# Side-chain replacements in a minibinder against a DUF1499 domain-containing protein

The target was a DUF1499 domain-containing protein from Bacillaceae.

Target sequence: MDKVPFKHCPSNKKNCVSTIDLTSYHRISPIPIEESSERVKEKIHVALAHFDQTEVKEETPKYIHAVFSTKFLKFKDDVEFYIDEYNHLLHIRSASRLGYYDFKANRKRIDRFKHLFHSL

Starting binder sequence: MSADEIVRDLAAIRKEGRVARLFIEQVEAHPGAFGRAERRAMLAELRADARFAKRIKRRLARRLERLYPGRYERYRRRHM

Predicted complex (target, then binder):
Amino acid sequence: MDKVPFKHCPSNKKNCVSTIDLTSYHRISPIPIEESSERVKEKIHVALAHFDQTEVKEETPKYIHAVFSTKFLKFKDDVEFYIDEYNHLLHIRSASRLGYYDFKANRKRIDRFKHLFHSL
Amino acid sequence: MSADEIVRDLAAIRKEGRVARLFIEQVEAHPGAFGRAERRAMLAELRADARFAKRIKRRLARRLERLYPGRYERYRRRHM
Repeated sequence: MDKVPFKHCPSNKKNCVSTIDLTSYHRISPIPIEESSERVKEKIHVALAHFDQTEVKEETPKYIHAVFSTKFLKFKDDVEFYIDEYNHLLHIRSASRLGYYDFKANRKRIDRFKHLFHSL
Repeated sequence: MSADEIVRDLAAIRKEGRVARLFIEQVEAHPGAFGRAERRAMLAELRADARFAKRIKRRLARRLERLYPGRYERYRRRHM
């Protein structure tokens, strides 16, 4: 049974990346963590503050859902974080709400997030 | 509003308008991906978004030219 609370990326879309998917255009690597869920969440919030037009929609002890919006047309991408303390992994899913192809926008956002997160 | 702020907004609306047009192309290229009513509603919304983006771009360009003569031409040269 899968402990990570993400849905798999839709097979017919290339506007979604996640740490639980296996196909090359969907897969991203989880982030190794050694800190408590509370400290990891603090680092997530600090990293997210570097992105314009972000809003945290839901937060539980091991889960954060944030929404990124564009300034004018309000195109939205959903980013989910799940902290697996047992396996020492931060799981991530990032997906656009519209379209089929995002020209790697979600992958690029998560790459930037990872660089920011590692600097903390 | 500074000239730099207007230029940043021009860049943002150009990119967002391009994204809207790319989504239209993607929906048109995949006629079976959505139900007919959903597809129609999606295209209508995206086409309205593309028109809105053009209107906003025109307003920002006129404002930049009015408030800071010459800056819109400089912007066009650097981004075209």

All structures and changes in binding described here were predicted by computation, and none was measured.

## E16→M

Introduced into the binder, E16→M gave a predicted affinity that was severely compromised. From helix 1, the glutamate had hydrogen-bonded to target T70 and to the backbone of target K71, F72 and L73. The mutant could not be placed on the target with confidence. Methionine has a similar reach but no carboxylate, which suggested that this loop required a strong hydrogen-bond acceptor. The starting design remained the parent sequence, the best so far and the basis for the next mutant.

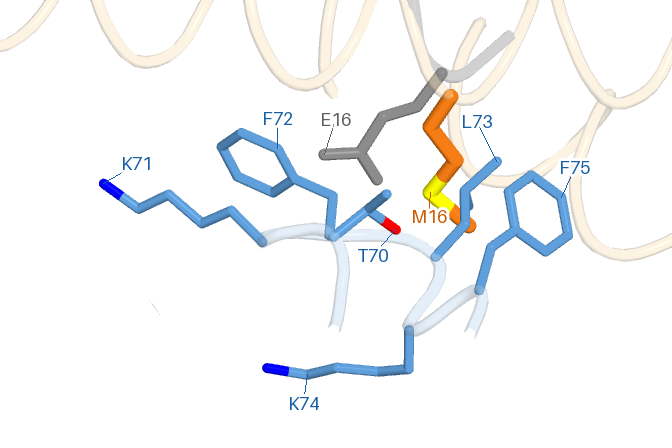
E16→M laid onto the parent's pose near target T70 to F75, with the old side chain in gray, the new one in orange and target residues in blue. In every panel, a dashed line is a polar contact in that particular model; some don't hold up in repeat predictions, and the text doesn't count them.

## D9→Q

D9→Q, when placed in the parent sequence, shifted predicted binding unfavorably. The aspartate, on helix 1, had formed a salt bridge with target K71 and rested against target F72. No reliable bound structure emerged for the mutant, but a neutral amide cannot pair its charge with lysine, and this probably accounted for the loss. D9 was retained.

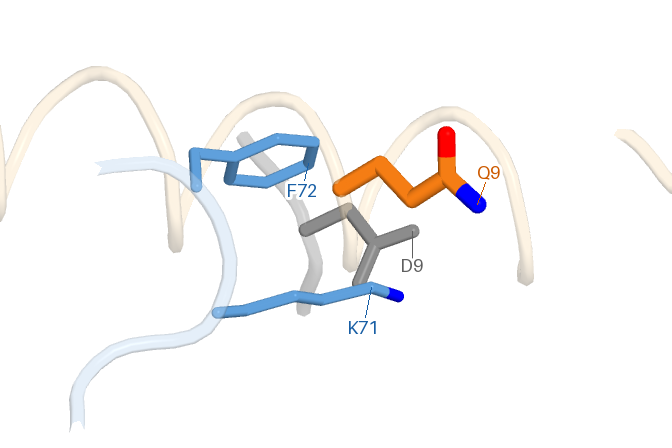
D9→Q beside target K71 and F72.

## A12→Q and M42→E

With A12→Q and M42→E, the binder was expected to bind more tightly. On helix 1, Q12 lay against target F72, as the alanine had. On helix 2, M42 had made no consistent contact, whereas E42 reached target L98, and binder A53 also gained a contact with target L73. A broader interface may have explained the improvement, although neither replacement was tested alone. Both were carried into the new parent sequence.

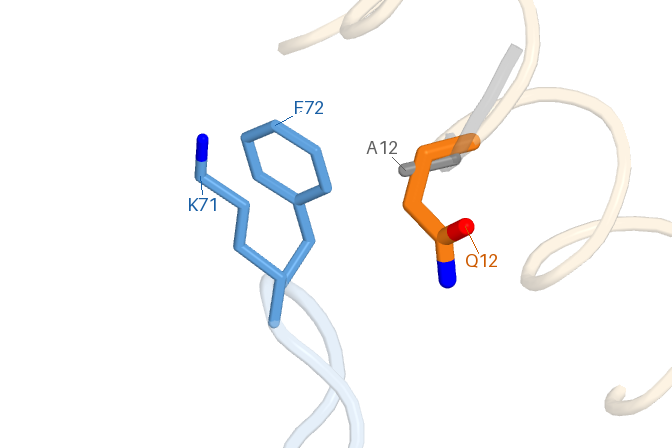
A12→Q with target K71 and F72.

## L22→F

L22→F was evaluated for its effect on binding, and the prediction was strongly unfavorable. The leucine, on helix 1, had packed against target F103, while the mutant had no dependable position on the target. Since both side chains are hydrophobic, the likely difficulty was the size and rigidity of the ring. The replacement was discarded.

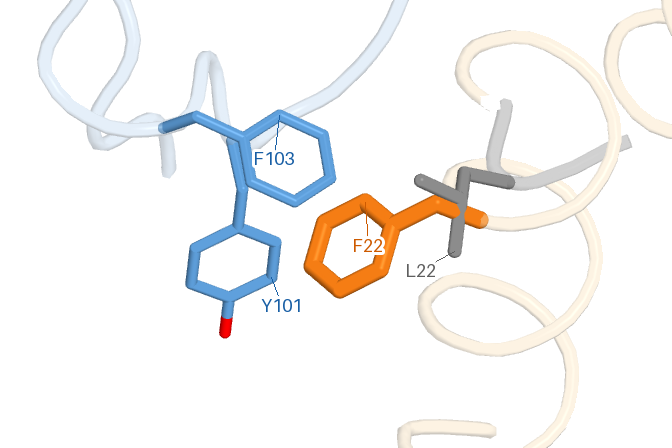
L22→F near target Y101 and F103.

## Q26→I

Under Q26→I, modelled binding was far worse. The glutamine, on helix 1, had hydrogen-bonded to the backbone of target Y100 and Y101 and leaned on Y101. The mutant complex was too uncertain to interpret. Isoleucine is shorter, nonpolar and branched near the backbone, so either its shape or its chemistry may have suited this loop poorly. Q26 was kept.

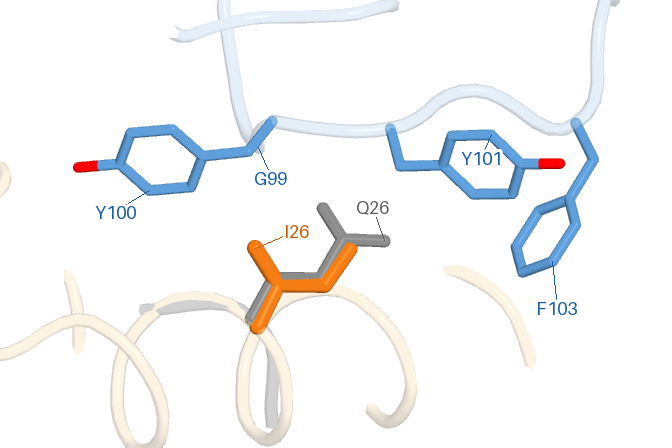
Q26→I laid onto the parent's pose, with target G99, Y100, Y101 and F103.

## I56→E

Compared with the parent sequence, I56→E had a computed outcome that was essentially flat for binding. Both side chains at this helix 2 position touched target F72. The methylene groups of glutamate may have supplied enough nonpolar surface to stand in for isoleucine. With no clear gain, the replacement was not adopted.

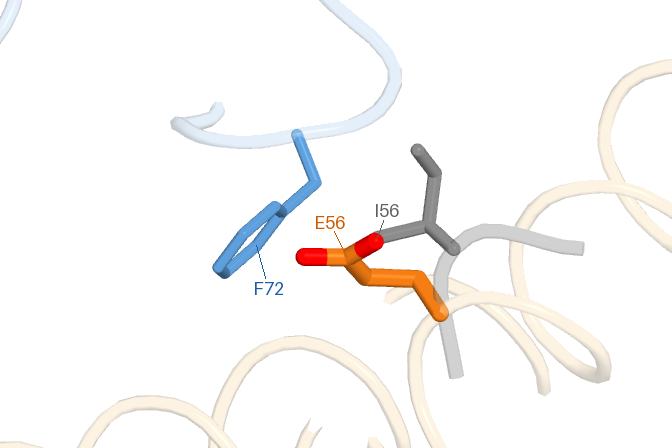
I56→E next to target F72.

## E16→N and E42→Q

Introduced together, E16→N and E42→Q gave a predicted affinity that was greatly reduced. Binder E16 had held target T70 and the backbone of K71 to L73, while binder E42 had contacted target L98. No trustworthy complex was obtained. Asparagine is polar, but shorter than glutamate and uncharged, so a weakened hold on the loop would agree with the result for E16→M. A contribution from E42→Q could not be excluded, and both glutamates stayed.

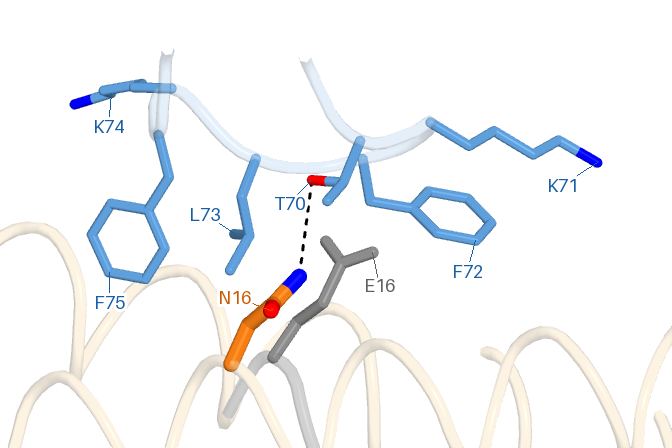
E16→N alongside target residues T70 to F75.

## F34→Y

F34→Y, when placed in the parent sequence, left predicted binding about where it was. In the loop between the binder's first two helices, the phenylalanine had packed against target K13 and Y100. Tyrosine instead hydrogen-bonded to K13, and the polar contact appeared only to offset the lost packing. The parent sequence kept F34.

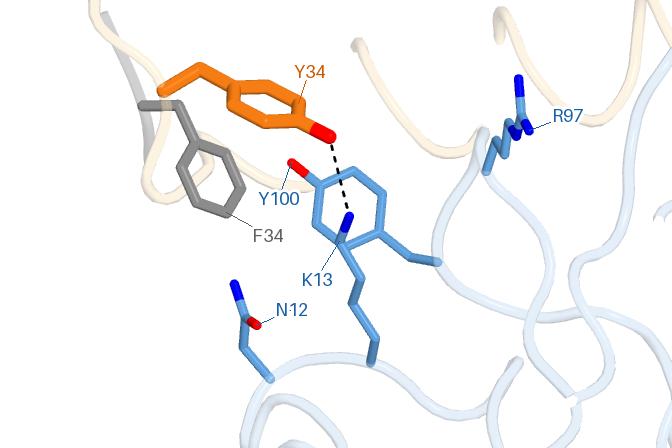
F34→Y among target N12, K13, R97 and Y100.

## V19→F

With V19→F, the binder was expected to bind about as tightly as before. Valine and phenylalanine each met target F75 from helix 1. There seemed to be room for a ring here, but the larger side chain found no additional partner, and V19 was retained.

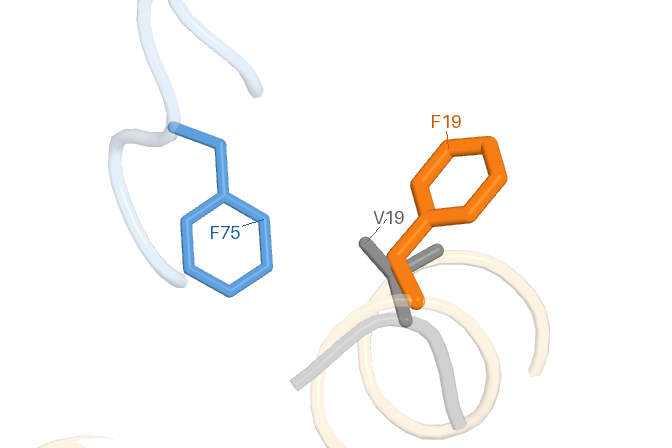
V19→F beside target F75.

## Q12→M

Q12→M was assessed for its effect on binding, and the computed verdict was unfavorable. The glutamine on helix 1 had touched target F72, and methionine kept that contact while also reaching target K71. The contacts therefore did not explain the decline, though a polar side chain may have been better suited to a site near lysine. Q12 stayed.

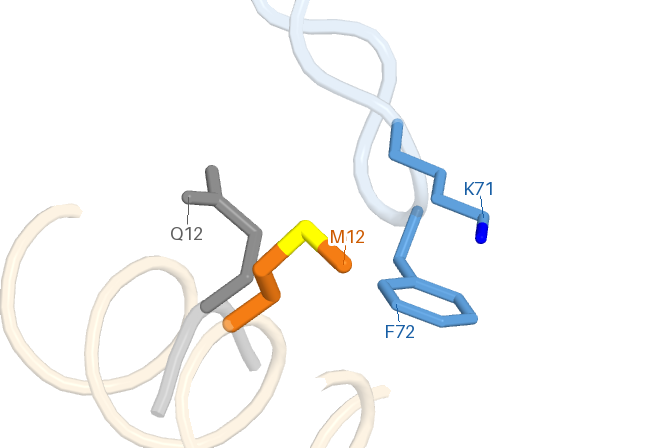
Q12→M with target K71 and F72.

## H30→F

Under H30→F, predicted binding was largely unaffected. The histidine, in the binder's loop, had rested on target Y100, which phenylalanine only grazed. Close packing on this tyrosine thus seemed dispensable, at least when another flat ring filled the position. The replacement was not carried forward.

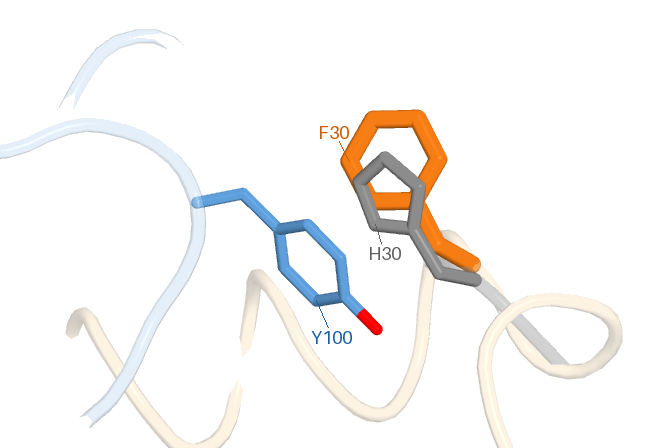
H30→F near target Y100.

## I13→Y

Against the parent sequence, the computed outcome of I13→Y was strongly negative for binding. The isoleucine had packed against target F72 from a point on helix 1 between binder D9 and E16. The mutant's placement was unresolved, but a bulky phenol ring could plausibly have crowded the target loop that those neighbors held. I13 was kept.

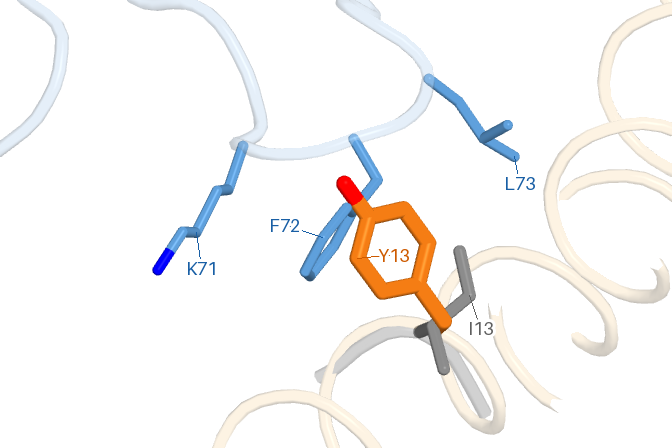
I13→Y laid onto the parent's pose, with target K71, F72 and L73.

## D9→I and E42→I

Introduced into the binder, D9→I and E42→I gave a predicted affinity that was badly compromised. Binder D9 had paired with target K71 and touched F72, and binder E42 had lain against target L98. The mutant yielded no convincing bound arrangement. Loss of the salt bridge was a likely contributor, as with D9→Q, but the effects of removing the two acids could not be separated. Neither replacement was retained.

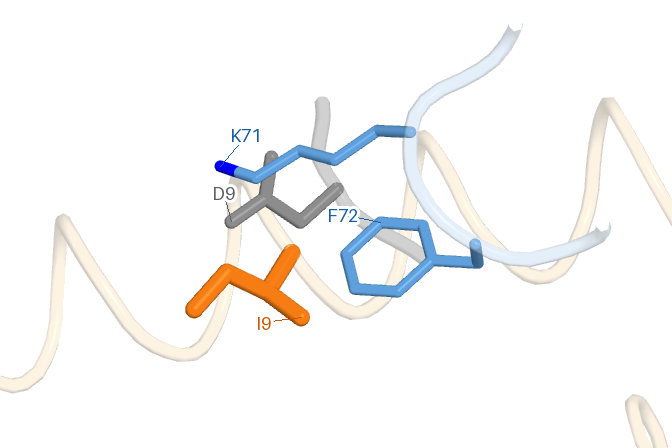
D9→I next to target K71 and F72.

## Q12→Y

Q12→Y, when placed in the parent sequence, shifted modelled binding sharply for the worse. Glutamine had contacted target F72, whereas the tyrosine mutant could not be positioned reliably. Together with Q12→M, this suggested that large hydrophobic side chains were poorly accommodated at this point on helix 1, despite the nearby target ring. The parent sequence was unchanged.

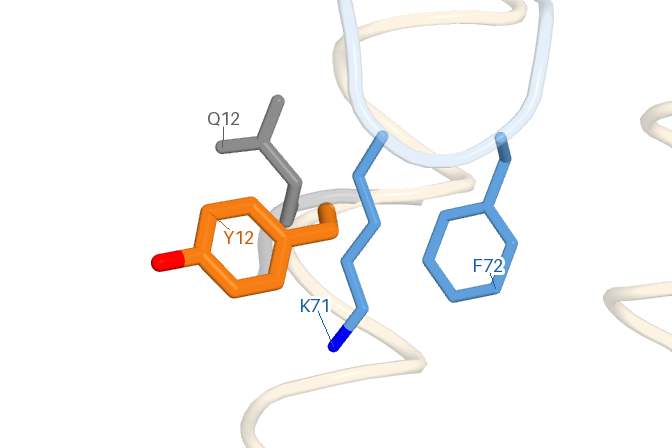
Q12→Y beside target K71 and F72.

## F23→K

With F23→K, the binder was expected to bind far more tightly. The phenylalanine on helix 1 had packed against target F75, L98 and G99, and lysine kept only the contact with F75. Elsewhere, binder F34 gained a contact with target G99 and binder D49 with target F75, while binder Q26 lost its hydrogen bond to the backbone of target Y100.

The contacts of position 23 alone did not account for so large a gain. One reading was that a slender, flexible chain let neighboring parts of the binder settle against the target more comfortably than the ring had. K23 became part of the parent sequence.

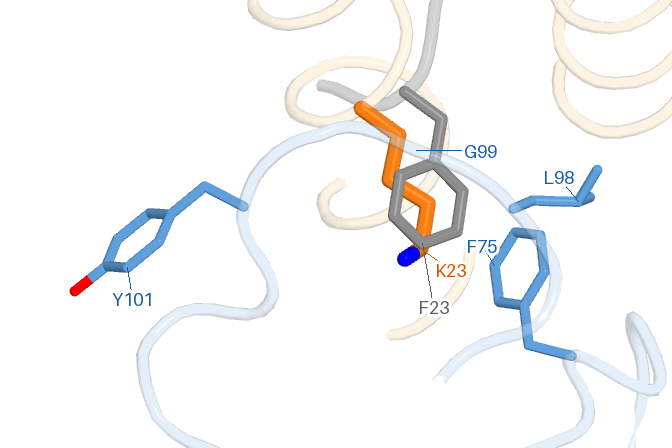
F23→K among target F75, L98, G99 and Y101.

## H30→M

H30→M was evaluated for its effect on binding, and the prediction was highly unfavorable. Histidine had lain against target Y100, and the mutant gave no well-defined complex. Because phenylalanine had been tolerated, a flat ring may have mattered in this binder loop, although H30→F had been tested before K23 was present. H30 was retained.

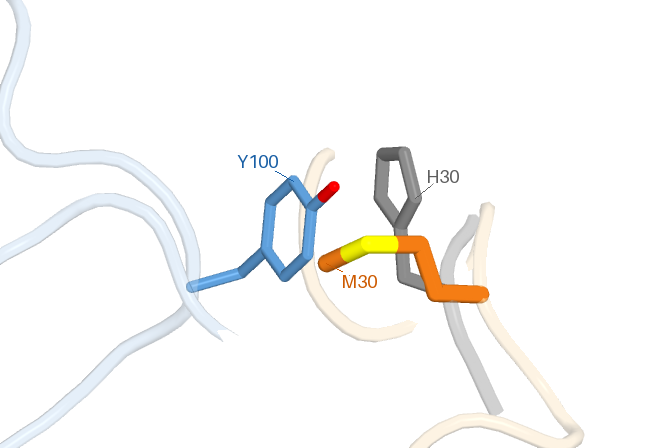
H30→M laid onto the parent's pose, with target Y100.

## D49→K

Under D49→K, predicted binding was better. The aspartate on helix 2 had touched target L73 and F75. Lysine preserved those contacts, extended to target L98 and hydrogen-bonded to the backbone of L73. Its longer aliphatic stem probably suited these hydrophobic residues, and its amine can donate a hydrogen bond to a backbone carbonyl, which a carboxylate cannot. K49 was carried forward.

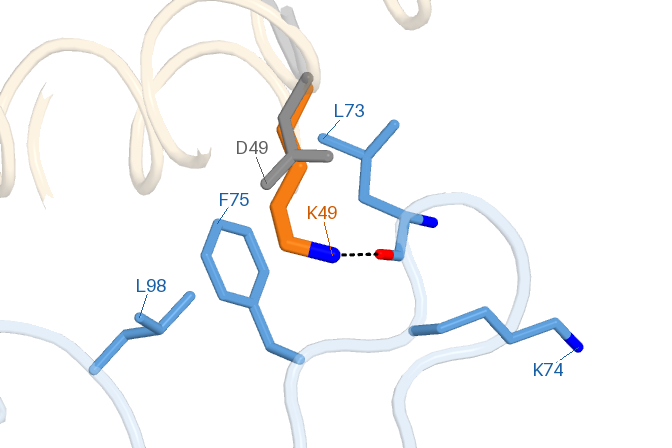
D49→K with target L73, K74, F75 and L98.

## L22→M

Relative to the parent sequence, the computed outcome of L22→M was roughly flat for binding. Methionine met target F103 from helix 1, as leucine had. Set beside L22→F, this suggested that the site accepted a nonpolar chain of similar size more readily than a rigid ring. L22 was kept.

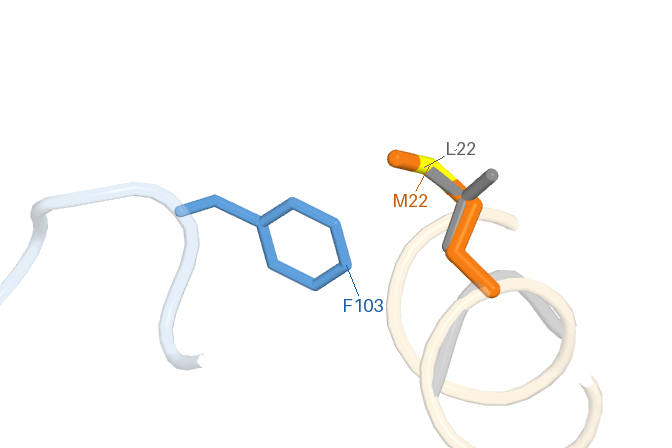
L22→M next to target F103.

## I13→V

Introduced into the binder, I13→V gave a predicted affinity that was approximately conserved. In this parent sequence the isoleucine on helix 1 touched target F72 and L73, while the shorter valine reached only F72. Given the result for I13→Y, the position appeared to tolerate a little less bulk much better than considerably more. The replacement was not adopted.

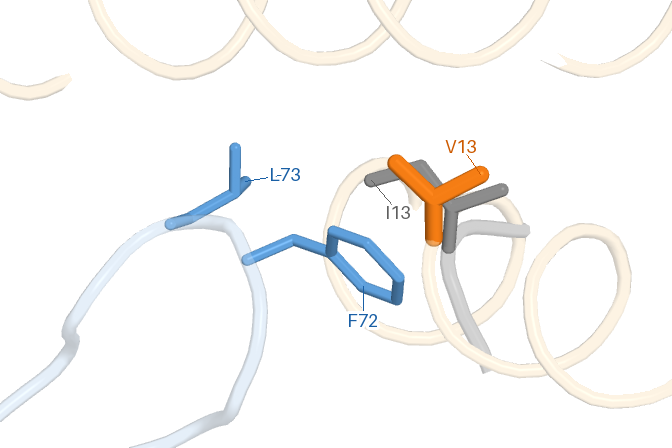
I13→V near target F72 and L73.

## The design carrying A12→Q, F23→K, M42→E and D49→K

The best design overall combined these four replacements. It was predicted to bind far better than the starting design, and its interface was modelled with confidence.

Final binder sequence: MSADEIVRDLAQIRKEGRVARLKIEQVEAHPGAFGRAERRAELAELRAKARFAKRIKRRLARRLERLYPGRYERYRRRHM

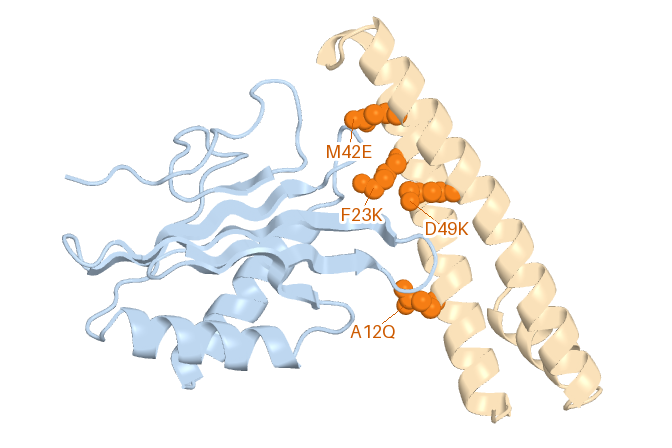
The whole final complex, with the target in pale blue, the binder in pale orange and the side chains that differ from the start as orange spheres.

## What the predictions favored against this target

Around target T70 to L73, the predictions favored acidic anchors with compact packing between them. Binder E16 held T70 and the loop backbone, binder D9 paired with K71, and every mutant lacking either acid fared worse. Binder position 13 suited isoleucine or valine against target F72, and at position 12 glutamine was preferred to methionine or tyrosine.

Around target F75 and L98, the predictions favored long, flexible side chains with charged tips. In the final model, binder K23 and K49 both lay against F75 and hydrogen-bonded to the target backbone, at L98 and L73 respectively. Binder E42 touched L98, hydrogen-bonded to the backbone of target G99 and, like binder E38, formed a salt bridge with target K13, although its own contribution was never isolated.

Along target Y100 to F103, the favored binder residues were leucine or methionine at 22, glutamine at 26 and a flat ring at 30. Q26 made only packing contacts in the final model, so its earlier hydrogen bonds may not have been its whole value. Elsewhere, binder positions 19, 34 and 56 each accepted the one alternative tried, without benefit. The changes to avoid, according to the predictions, were removal of the acids at 9 and 16, large aromatic rings at 12, 13 and 22, isoleucine at 26, and methionine at 12 or 30.